# Mutating a minibinder against an LEA type 2 family protein

The target is an LEA type 2 family protein from Cryomorphaceae, or possibly one domain of it.

Target sequence: MQTFLRSKALFPLLSLVLLLTSCTYENVDVEDVTGVKIQKLDKNGISFTAKLKINNPNNYKIHITSTDADLFLDGRKAGKAELENKMVIPANFNDEIEAKVRTDFEGGSLQLIPIILGAAVSKRVSLQAKGTLKARSFIIGQKFDFDYSHEAKF

Starting binder sequence: SEFKKVPYDYKGKVDMLEMFEELDTGNKHLMAKIGTKVWAFEDNKNGNMLDMIIYDSLEEYKEDMKRKYQ

Computed backbone of the complex, before any changes:
């Protein structure tokens, strides 16, 4: 037996699909980098924390799943910037969140010594993290380019 | 260990800057005095950093170098 009331069944089904697809996605914004603090500096690398003012107007969490970024100290590449904390940006969030970053110094350190000494003299250093990150909500994954610089007290 | 002073070209403003080569290893030792603190770096002969230490004073640096290397 064949039921051809497709227009009646299609309208309720289409309405359900439209309701599911009508959940608004609004961009998540990093509104400010409000502070950067160097936590550790030794022969192996540098660790720091960054306070990020983030606006997530969506009613779902955003997970930062990976990063592929370089750290620069006063414009010189220091190595790969690794995010040490798994960042989850809460739903309806408009506040500060903390990123913990580690960079192991790549190769020889001789090129970094003048930069480290300059930072010690001036008591500040410019930290730049540049690259890409991947973020996910439930089924939506997206890749973002970023290039953030901030002066840190040394 | 025996050390010889070697040149190091750094143009920044530090109060003291000395570089030494450790003769039996070829390791390089750089010290820079900035105010009361001393920044000390040790690199192996291949240019890889073995250590970085910040001393609170020149006297602390000198004492530690004596303790480590006679």
């Amino acid at each position: 037996m064949q039921t051809f009331l497709r227009s009646k069944a299609l309208f309720p089904l289409l309405s359900l699909v439209l309701l599911l697809t009508s959940c608004t996605y609004e961009n998540v914004d990093v509104e400010d980098v409000t502070g950067v603090k160097i936590q550790k500096l030794d022969k192996n690398g540098i660790s720091f924390t960054a306070k990020l003012k983030i606006n997530n107007p969506n009613n779902y969490k955003i997970h930062i799943t990976s990063t592929d970024a370089d750290l620069f100290l006063d414009g010189r590449k220091a190595g790969k910037a690794e995010l040490e904390n798994k960042m989850v940006i809460p739903a309806n969030f408009n506040d500060e969140i903390e990123a913990k970053v580690r960079t192991d110094f790549e190769g020889g350190s001789l090129q970094l010594i003048p930069i480290i000494l300059g930072a010690a003299v001036s008591k500040r250093v410019s930290l730049q993290a540049k690259g890409t990150l991947k973020a996910r909500s439930f089924i939506i994954g997206q890749k973002f380019d970023f290039d953030y610089s901030h002066e840190a007290k040394f | 260990s025996e050390f010889k002073k070697v040149p190091y070209d750094y143009k920044g403003k530090v109060d003291m800057l000395e570089m030494f080569e450790e003769l039996d290893t070829g390791n390089k030792h750089l010290m820079a005095k900035i105010g009361t603190k001393v920044w000390a770096f040790e690199d192996n002969k291949n240019g890889n950093m073995l250590d970085m230490i910040i001393y609170d004073s020149l006297e602390e640096y000198k004492e530690d170098m004596k303790r480590k290397y006679q």

Every structure and change in binding described here is a computed prediction, not a measurement.

## Trial 1: Asp51→Glu

Is Asp51→Glu predicted to give the target a stronger partner than the template (the best binder so far, initially the starting one)?

Result: No, a weaker one. On the binder's fifth strand, Asp51 only grazes target Lys43, whereas the longer glutamate packs against it. However, binder Trp39 loses its contact with target Phe154, which may outweigh the benefit of bringing opposite charges together.

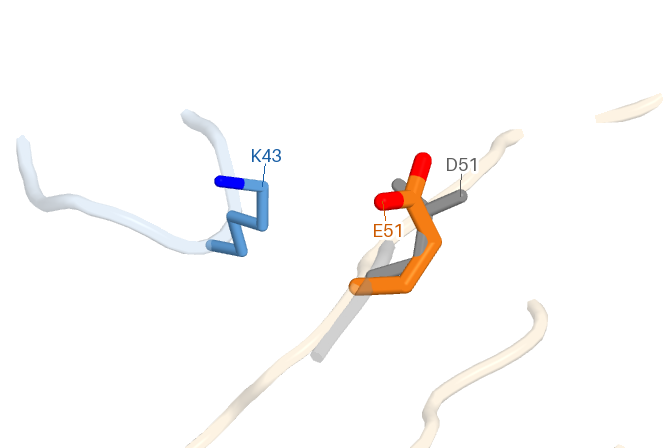
Asp51→Glu beside target Lys43, with the old side chain gray, the new one orange and the target blue. Dashes in these pictures mark polar contacts in a single prediction; the text goes by what most predictions agree on, which may be fewer bonds.

## Trial 2: Met52→Asn

Is the Met52→Asn variant expected to be a poorer binder than the template?

Result: Yes, a far poorer binder. Met52, on the binder's fifth strand, lies against target Leu41, Asp42, Lys43 and Ile116. The variant cannot be placed reliably on the target, probably because short, polar asparagine cannot fill the space of a long, hydrophobic side chain.

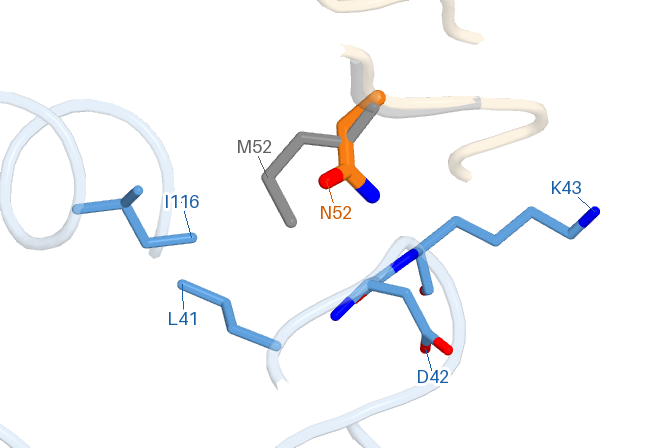
Met52→Asn overlaid on the template's pose, with target Leu41, Asp42, Lys43 and Ile116.

## Trial 3: Lys13→Val + Leu50→Tyr

Does Lys13→Val + Leu50→Tyr reduce predicted binding to the target?

Result: Yes, it reduces it greatly. In the template, loop residue Lys13 brushes target Val121, and Leu50 on the fifth strand brushes target Lys43. The variant has no dependable binding pose, a loss these light contacts do not explain.

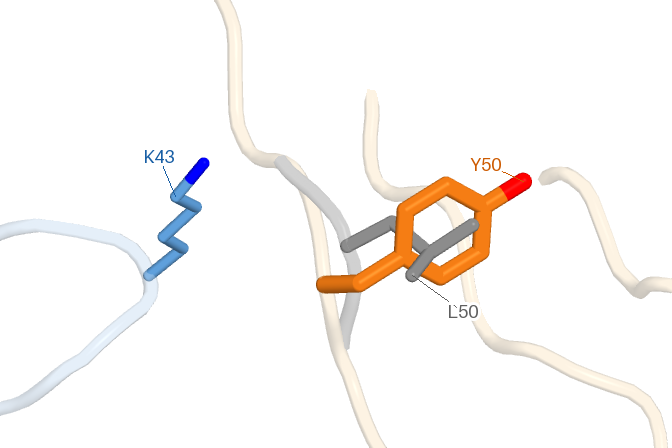
Leu50→Tyr beside target Lys43.

## Trial 4: Tyr10→Leu + Ile34→Thr

Is Tyr10→Leu + Ile34→Thr computed to make a stronger partner than the template?

Result: No, a much weaker one. Binder Tyr10 reaches from a loop to cover target Pro114 and Leu117 and hydrogen-bond to the Gly118 backbone. Ile34, on the binder's third strand, meets target Ala120 and Val121. The variant's placement is uncertain. Both mutations shrink side chains facing a hydrophobic helix, so either could be responsible.

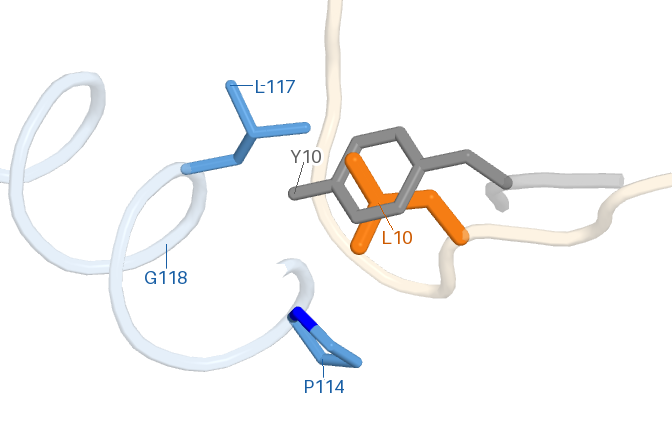
Tyr10→Leu with target Pro114, Leu117 and Gly118.

## Trial 5: Met49→Leu

Is the Met49→Leu variant predicted to be a poorer binder than the template?

Result: Yes, a poorer binder. Met49, in a binder loop, packs against target Lys43 and Ser109, and its backbone hydrogen-bonds to Ser109. Leucine keeps only the Lys43 contact, and binder Trp39 loses target Phe154. A branched side chain may fit here less well than flexible methionine.

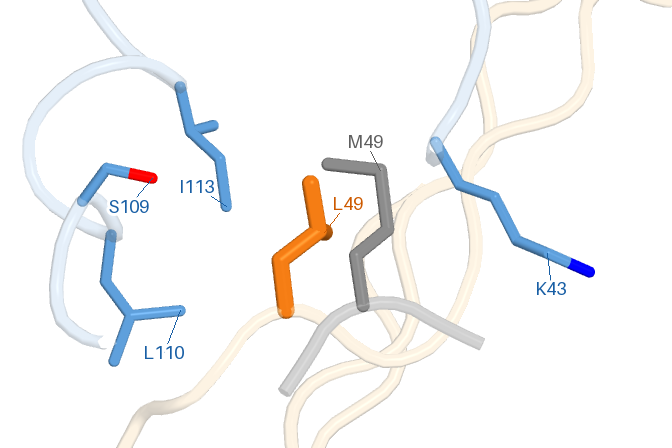
Met49→Leu with target Lys43, Ser109, Leu110 and Ile113.

## Trial 6: Tyr8→Asn + Gly47→Val

Does Tyr8→Asn + Gly47→Val reduce modelled binding?

Result: Yes, sharply. Both positions lie in binder loops: Tyr8 skims target Ile113 and Pro114, while Gly47 shares a backbone hydrogen bond with target Ser109. No convincing complex emerges for the variant. Valine may disfavor a loop shape that glycine allows, though losing the aromatic ring could also matter.

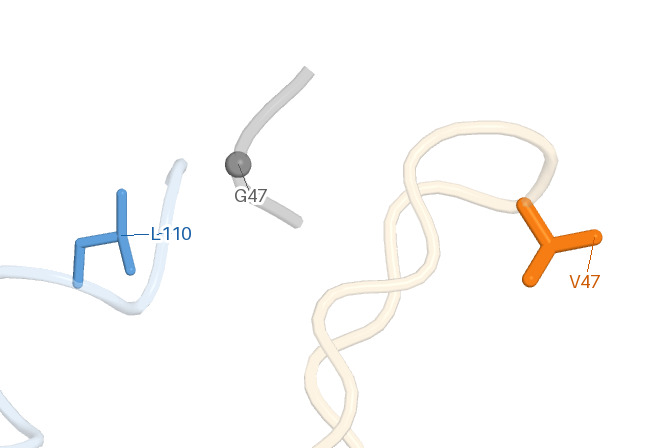
Gly47→Val overlaid on the template's pose, beside target Leu110.

## Trial 7: Tyr8→Phe + Asn48→Asp

Is Tyr8→Phe + Asn48→Asp expected to give the target a stronger partner than the template?

Result: No, a weaker one. Binder position 8 keeps its light contact with target Ile113 but loses Pro114. Asn48, in a binder loop, grazes target Gly107, Gly108 and Ser109, whereas aspartate reaches only Ser109. Binder Tyr10 also loses its hydrogen bond to target Gly118. These small losses may add up, but neither mutation can be singled out.

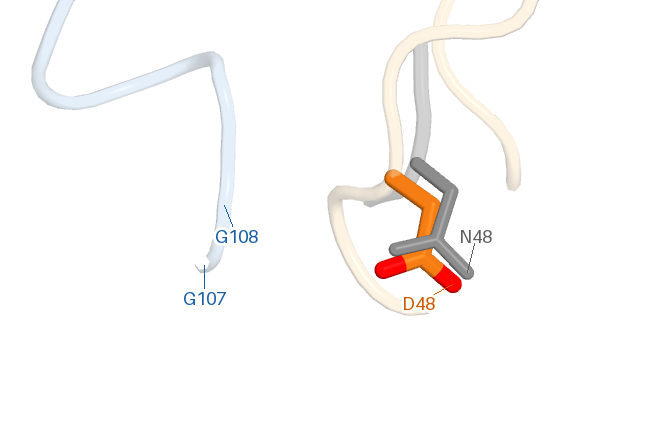
Asn48→Asp with target Gly107 and Gly108.

## Trial 8: Trp39→Tyr + Asp43→Val

Is the Trp39→Tyr + Asp43→Val variant computed to be a poorer binder than the template?

Result: No, it is a better binder, and becomes the template. Both positions sit on the binder's fourth strand. Trp39 contacts target Leu41, Ile116, Ala120 and Phe154; tyrosine keeps the last two and adds Leu117. Binder Asp43 only skims target Ser109, Leu110 and Ile113, while valine settles against Leu110. Replacing a charge beside hydrophobic residues plausibly helps, although the two effects are not separated.

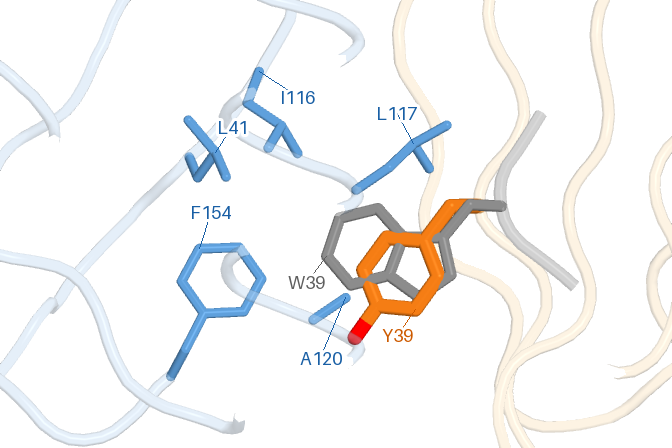
Trp39→Tyr with target Leu41, Ile116, Leu117, Ala120 and Phe154.

## Trial 9: Leu30→Val + Phe41→Leu

Does Leu30→Val + Phe41→Leu reduce predicted binding?

Result: Yes, by a large margin. Leu30, on the binder's third strand, lightly touches target Ile113 and Leu117, and Phe41, on its fourth, presses against target Ile113, Ile116 and Leu117. The variant finds no reliable pose, perhaps because the smaller side chains leave this helix face poorly covered.

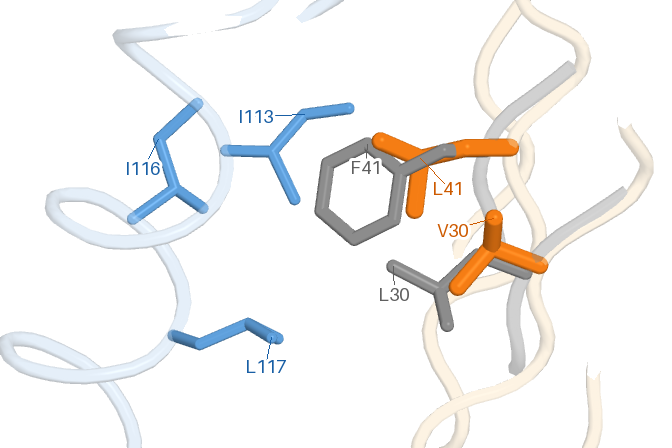
Leu30→Val + Phe41→Leu overlaid on the template's pose, with target Ile113, Ile116 and Leu117.

## Trial 10: Asn48→His + Met52→Asn

Is Asn48→His + Met52→Asn predicted to make a stronger partner than the template?

Result: No, a far weaker one. Binder Asn48 brushes target Gly107, Gly108 and Ser109, while binder Met52 rests on target Leu41, Asp42, Lys43 and Ile116. The variant's position on the target is unresolved. Met52→Asn alone has the same effect in trial 2, so little can be concluded about histidine.

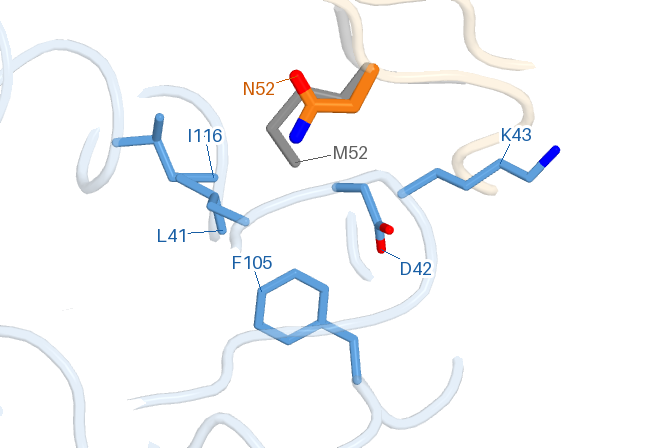
Met52→Asn overlaid on the template's pose, with target Leu41, Asp42, Lys43, Phe105 and Ile116.

## Trial 11: Tyr10→Phe

Is the Tyr10→Phe variant expected to be a poorer binder than the template?

Result: No, it is a better binder, and Phe10 is carried forward. Removing the hydroxyl costs the hydrogen bond to the target's Gly118 backbone, but the ring now packs against target Gly118 and Val121 as well as Pro114 and Leu117. Broader nonpolar contact appears to be worth more here than that bond.

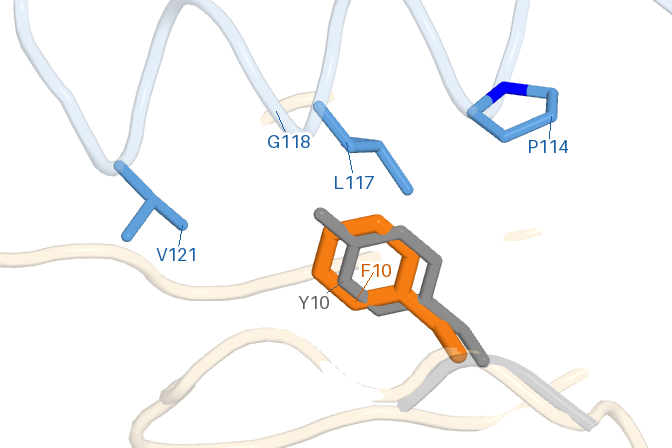
Tyr10→Phe with target Pro114, Leu117, Gly118 and Val121.

## Trial 12: Tyr8→Phe + Phe10→Tyr

Does Tyr8→Phe + Phe10→Tyr reduce computed binding?

Result: Yes, it reduces it. Binder position 8 trades light contacts with target Ile113, Pro114 and Leu117 for firmer contact with Pro114 alone. Binder Tyr10 regains its hydrogen bond but gives up packing against target Gly118 and Val121. Undoing the previous trial's gain may be enough to explain the decline.

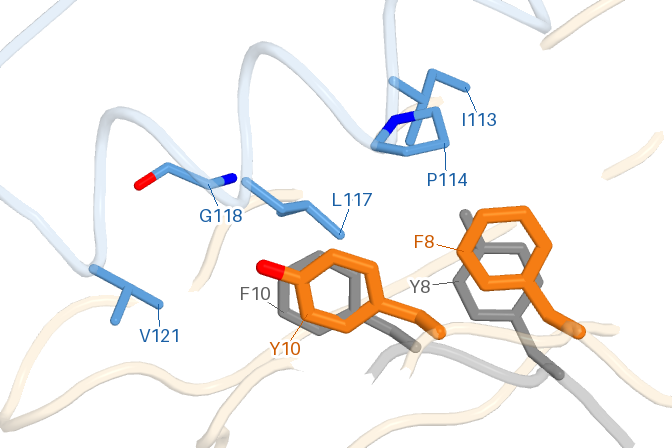
Tyr8→Phe + Phe10→Tyr with target Ile113, Pro114, Leu117, Gly118 and Val121.

## Trial 13: Met49→Gln + Leu50→Glu

Is Met49→Gln + Leu50→Glu expected to give the target a stronger partner than the template?

Result: No, a much weaker one. Binder Met49 lies against target Lys43 and Ser109, with a backbone hydrogen bond to the latter, and binder Leu50 grazes that lysine. The variant has no trustworthy pose. Making both side chains polar probably sacrifices packing that a negative charge near the lysine cannot replace.

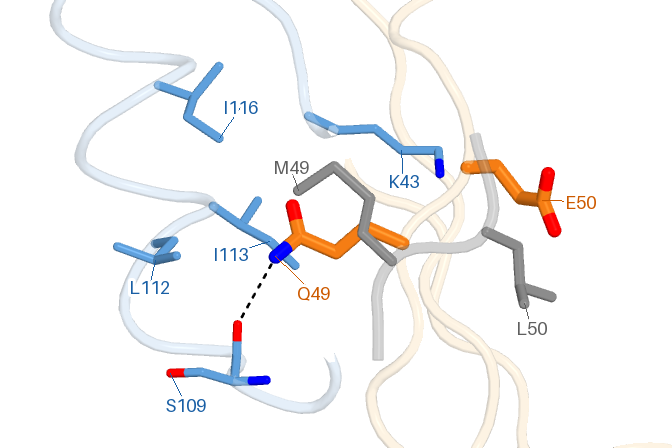
Met49→Gln + Leu50→Glu with target Lys43, Ser109, Leu112, Ile113 and Ile116.

## Trial 14: Leu30→Ile

Is the Leu30→Ile variant predicted to be a poorer binder than the template?

Result: No, an equivalent binder, so the template keeps Leu30. Leucine brushes target Ile113 and Leu117, whereas isoleucine sits firmly against Ile113 only. The two side chains match in size and are both hydrophobic, and the exchange of contacts seems to balance out.

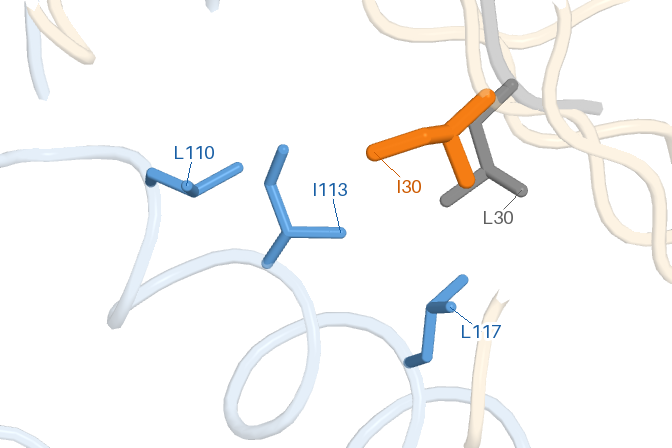
Leu30→Ile with target Leu110, Ile113 and Leu117.

## Trial 15: Tyr8→Leu

Does Tyr8→Leu reduce modelled binding?

Result: Yes, it reduces it greatly. Binder Tyr8 only skims target Ile113, Pro114 and Leu117, but leucine makes no lasting contact, and binder Phe10 loses target Gly118 and Val121. The tyrosine ring may help position Phe10, which would make it more important than its own contacts suggest.

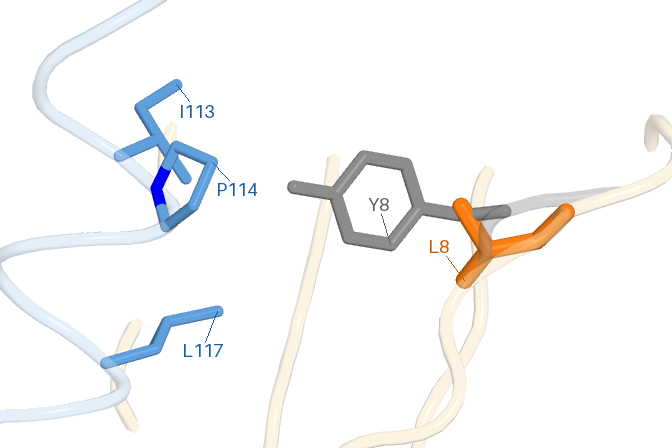
Tyr8→Leu with target Ile113, Pro114 and Leu117.

## Trial 16: Tyr8→Phe + Phe41→Met

Is Tyr8→Phe + Phe41→Met computed to make a stronger partner than the template?

Result: No, a far weaker one. Binder Phe8 packs against target Ile113 and Leu117, which tyrosine only brushes, and Met41 retains phenylalanine's contacts with target Ile113, Ile116 and Leu117. Binder Leu30 gains packing against target Leu117, while binder Met49 loses its backbone hydrogen bond to target Ser109. These contacts do not readily explain so large a drop.

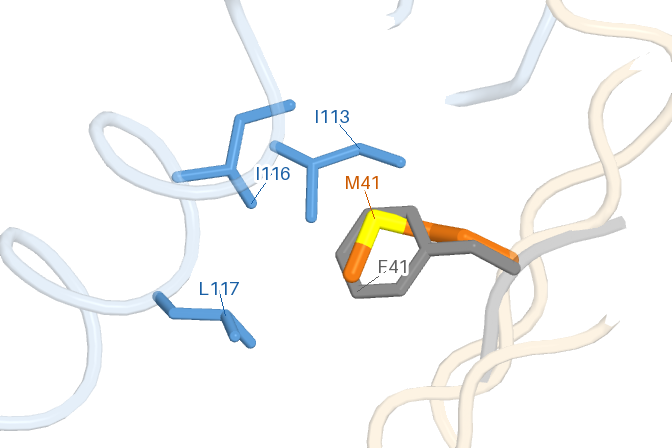
Phe41→Met with target Ile113, Ile116 and Leu117.

## Trial 17: Leu30→Ile + Tyr39→Trp

Is the Leu30→Ile + Tyr39→Trp variant expected to be a poorer binder than the template?

Result: No, it is a better binder, and both mutations are kept. Binder Tyr39 contacts target Leu117 and Ala120; tryptophan adds Leu41, Ile116 and Phe154. Binder Ile30 again firms up contact with target Ile113, though binder Met52 loses target Ile116. Since Leu30→Ile alone is neutral, the gain probably comes from tryptophan's larger ring, alone or in concert with isoleucine.

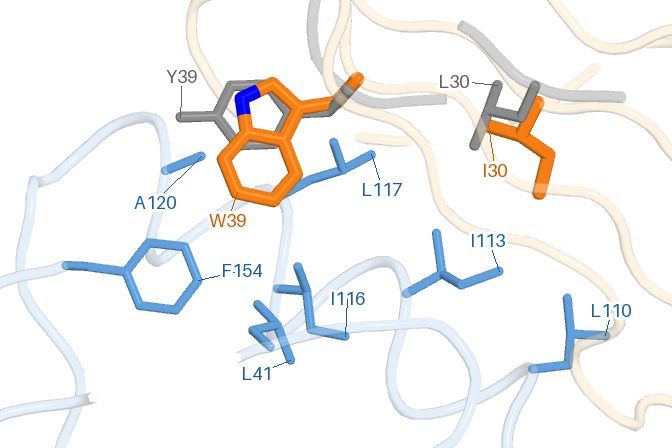
Leu30→Ile + Tyr39→Trp with target Leu41, Leu110, Ile113, Ile116, Leu117, Ala120 and Phe154.

## Trial 18: Met49→Gln

Does Met49→Gln reduce predicted binding?

Result: Yes, severely. Binder Met49 packs against target Lys43, Ser109 and Ile113 and hydrogen-bonds through its backbone to Ser109; glutamine merely grazes Ser109. Binder Leu50 gains target Ile113, but binder Gly47 and Asn48 lose hydrogen bonds to the backbones of target Leu110 and Gly108, respectively. Methionine's nonpolar side chain seems to anchor the whole loop.

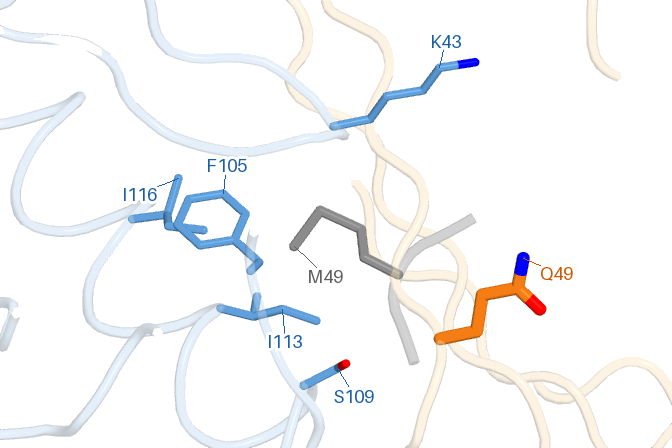
Met49→Gln with target Lys43, Phe105, Ser109, Ile113 and Ile116.

## The final design

The best design is the template from trial 17, predicted to bind far better than the starting binder. It carries Tyr10→Phe + Leu30→Ile + Asp43→Val, with the original Trp39 restored.

Final binder sequence: SEFKKVPYDFKGKVDMLEMFEELDTGNKHIMAKIGTKVWAFEVNKNGNMLDMIIYDSLEEYKEDMKRKYQ

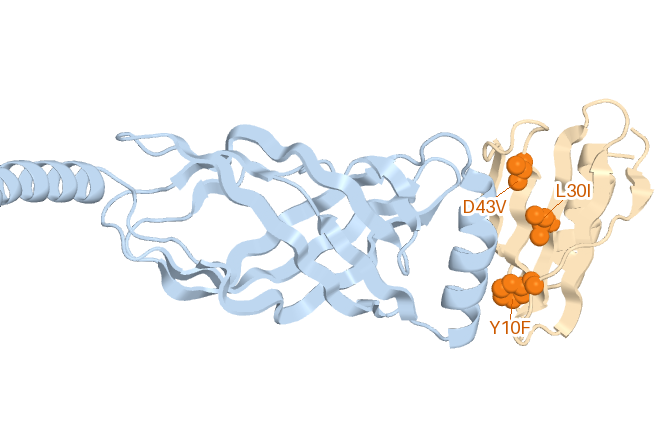
The final complex, with the target pale blue, the binder pale orange and side chains that differ from the start as orange spheres.

## What this target wants from a binder

The predictions favor hydrophobic coverage of the target's helical surface from Leu110 to Val121. Binder Phe10, Trp39 and Phe41 supply broad aromatic faces, with Trp39 also reaching target Leu41 and Phe154. Smaller nonpolar binder residues, Ile30, Ala32, Ile34 and Val43, fill in around them, and Tyr8 appears to support Phe10.

They also favor methionine at binder positions 49 and 52, beside target Lys43, and a Gly47–Asn48–Met49 binder loop that hydrogen-bonds to target Gly108, Ser109 and Leu110.

They disfavor polar replacements for either methionine, and leucine at binder position 8 or 49. At position 10, tyrosine fares worse than phenylalanine despite its hydrogen bond. Replacing binder Ile34, Phe41 or Gly47 also looks risky, although that evidence comes only from paired mutations.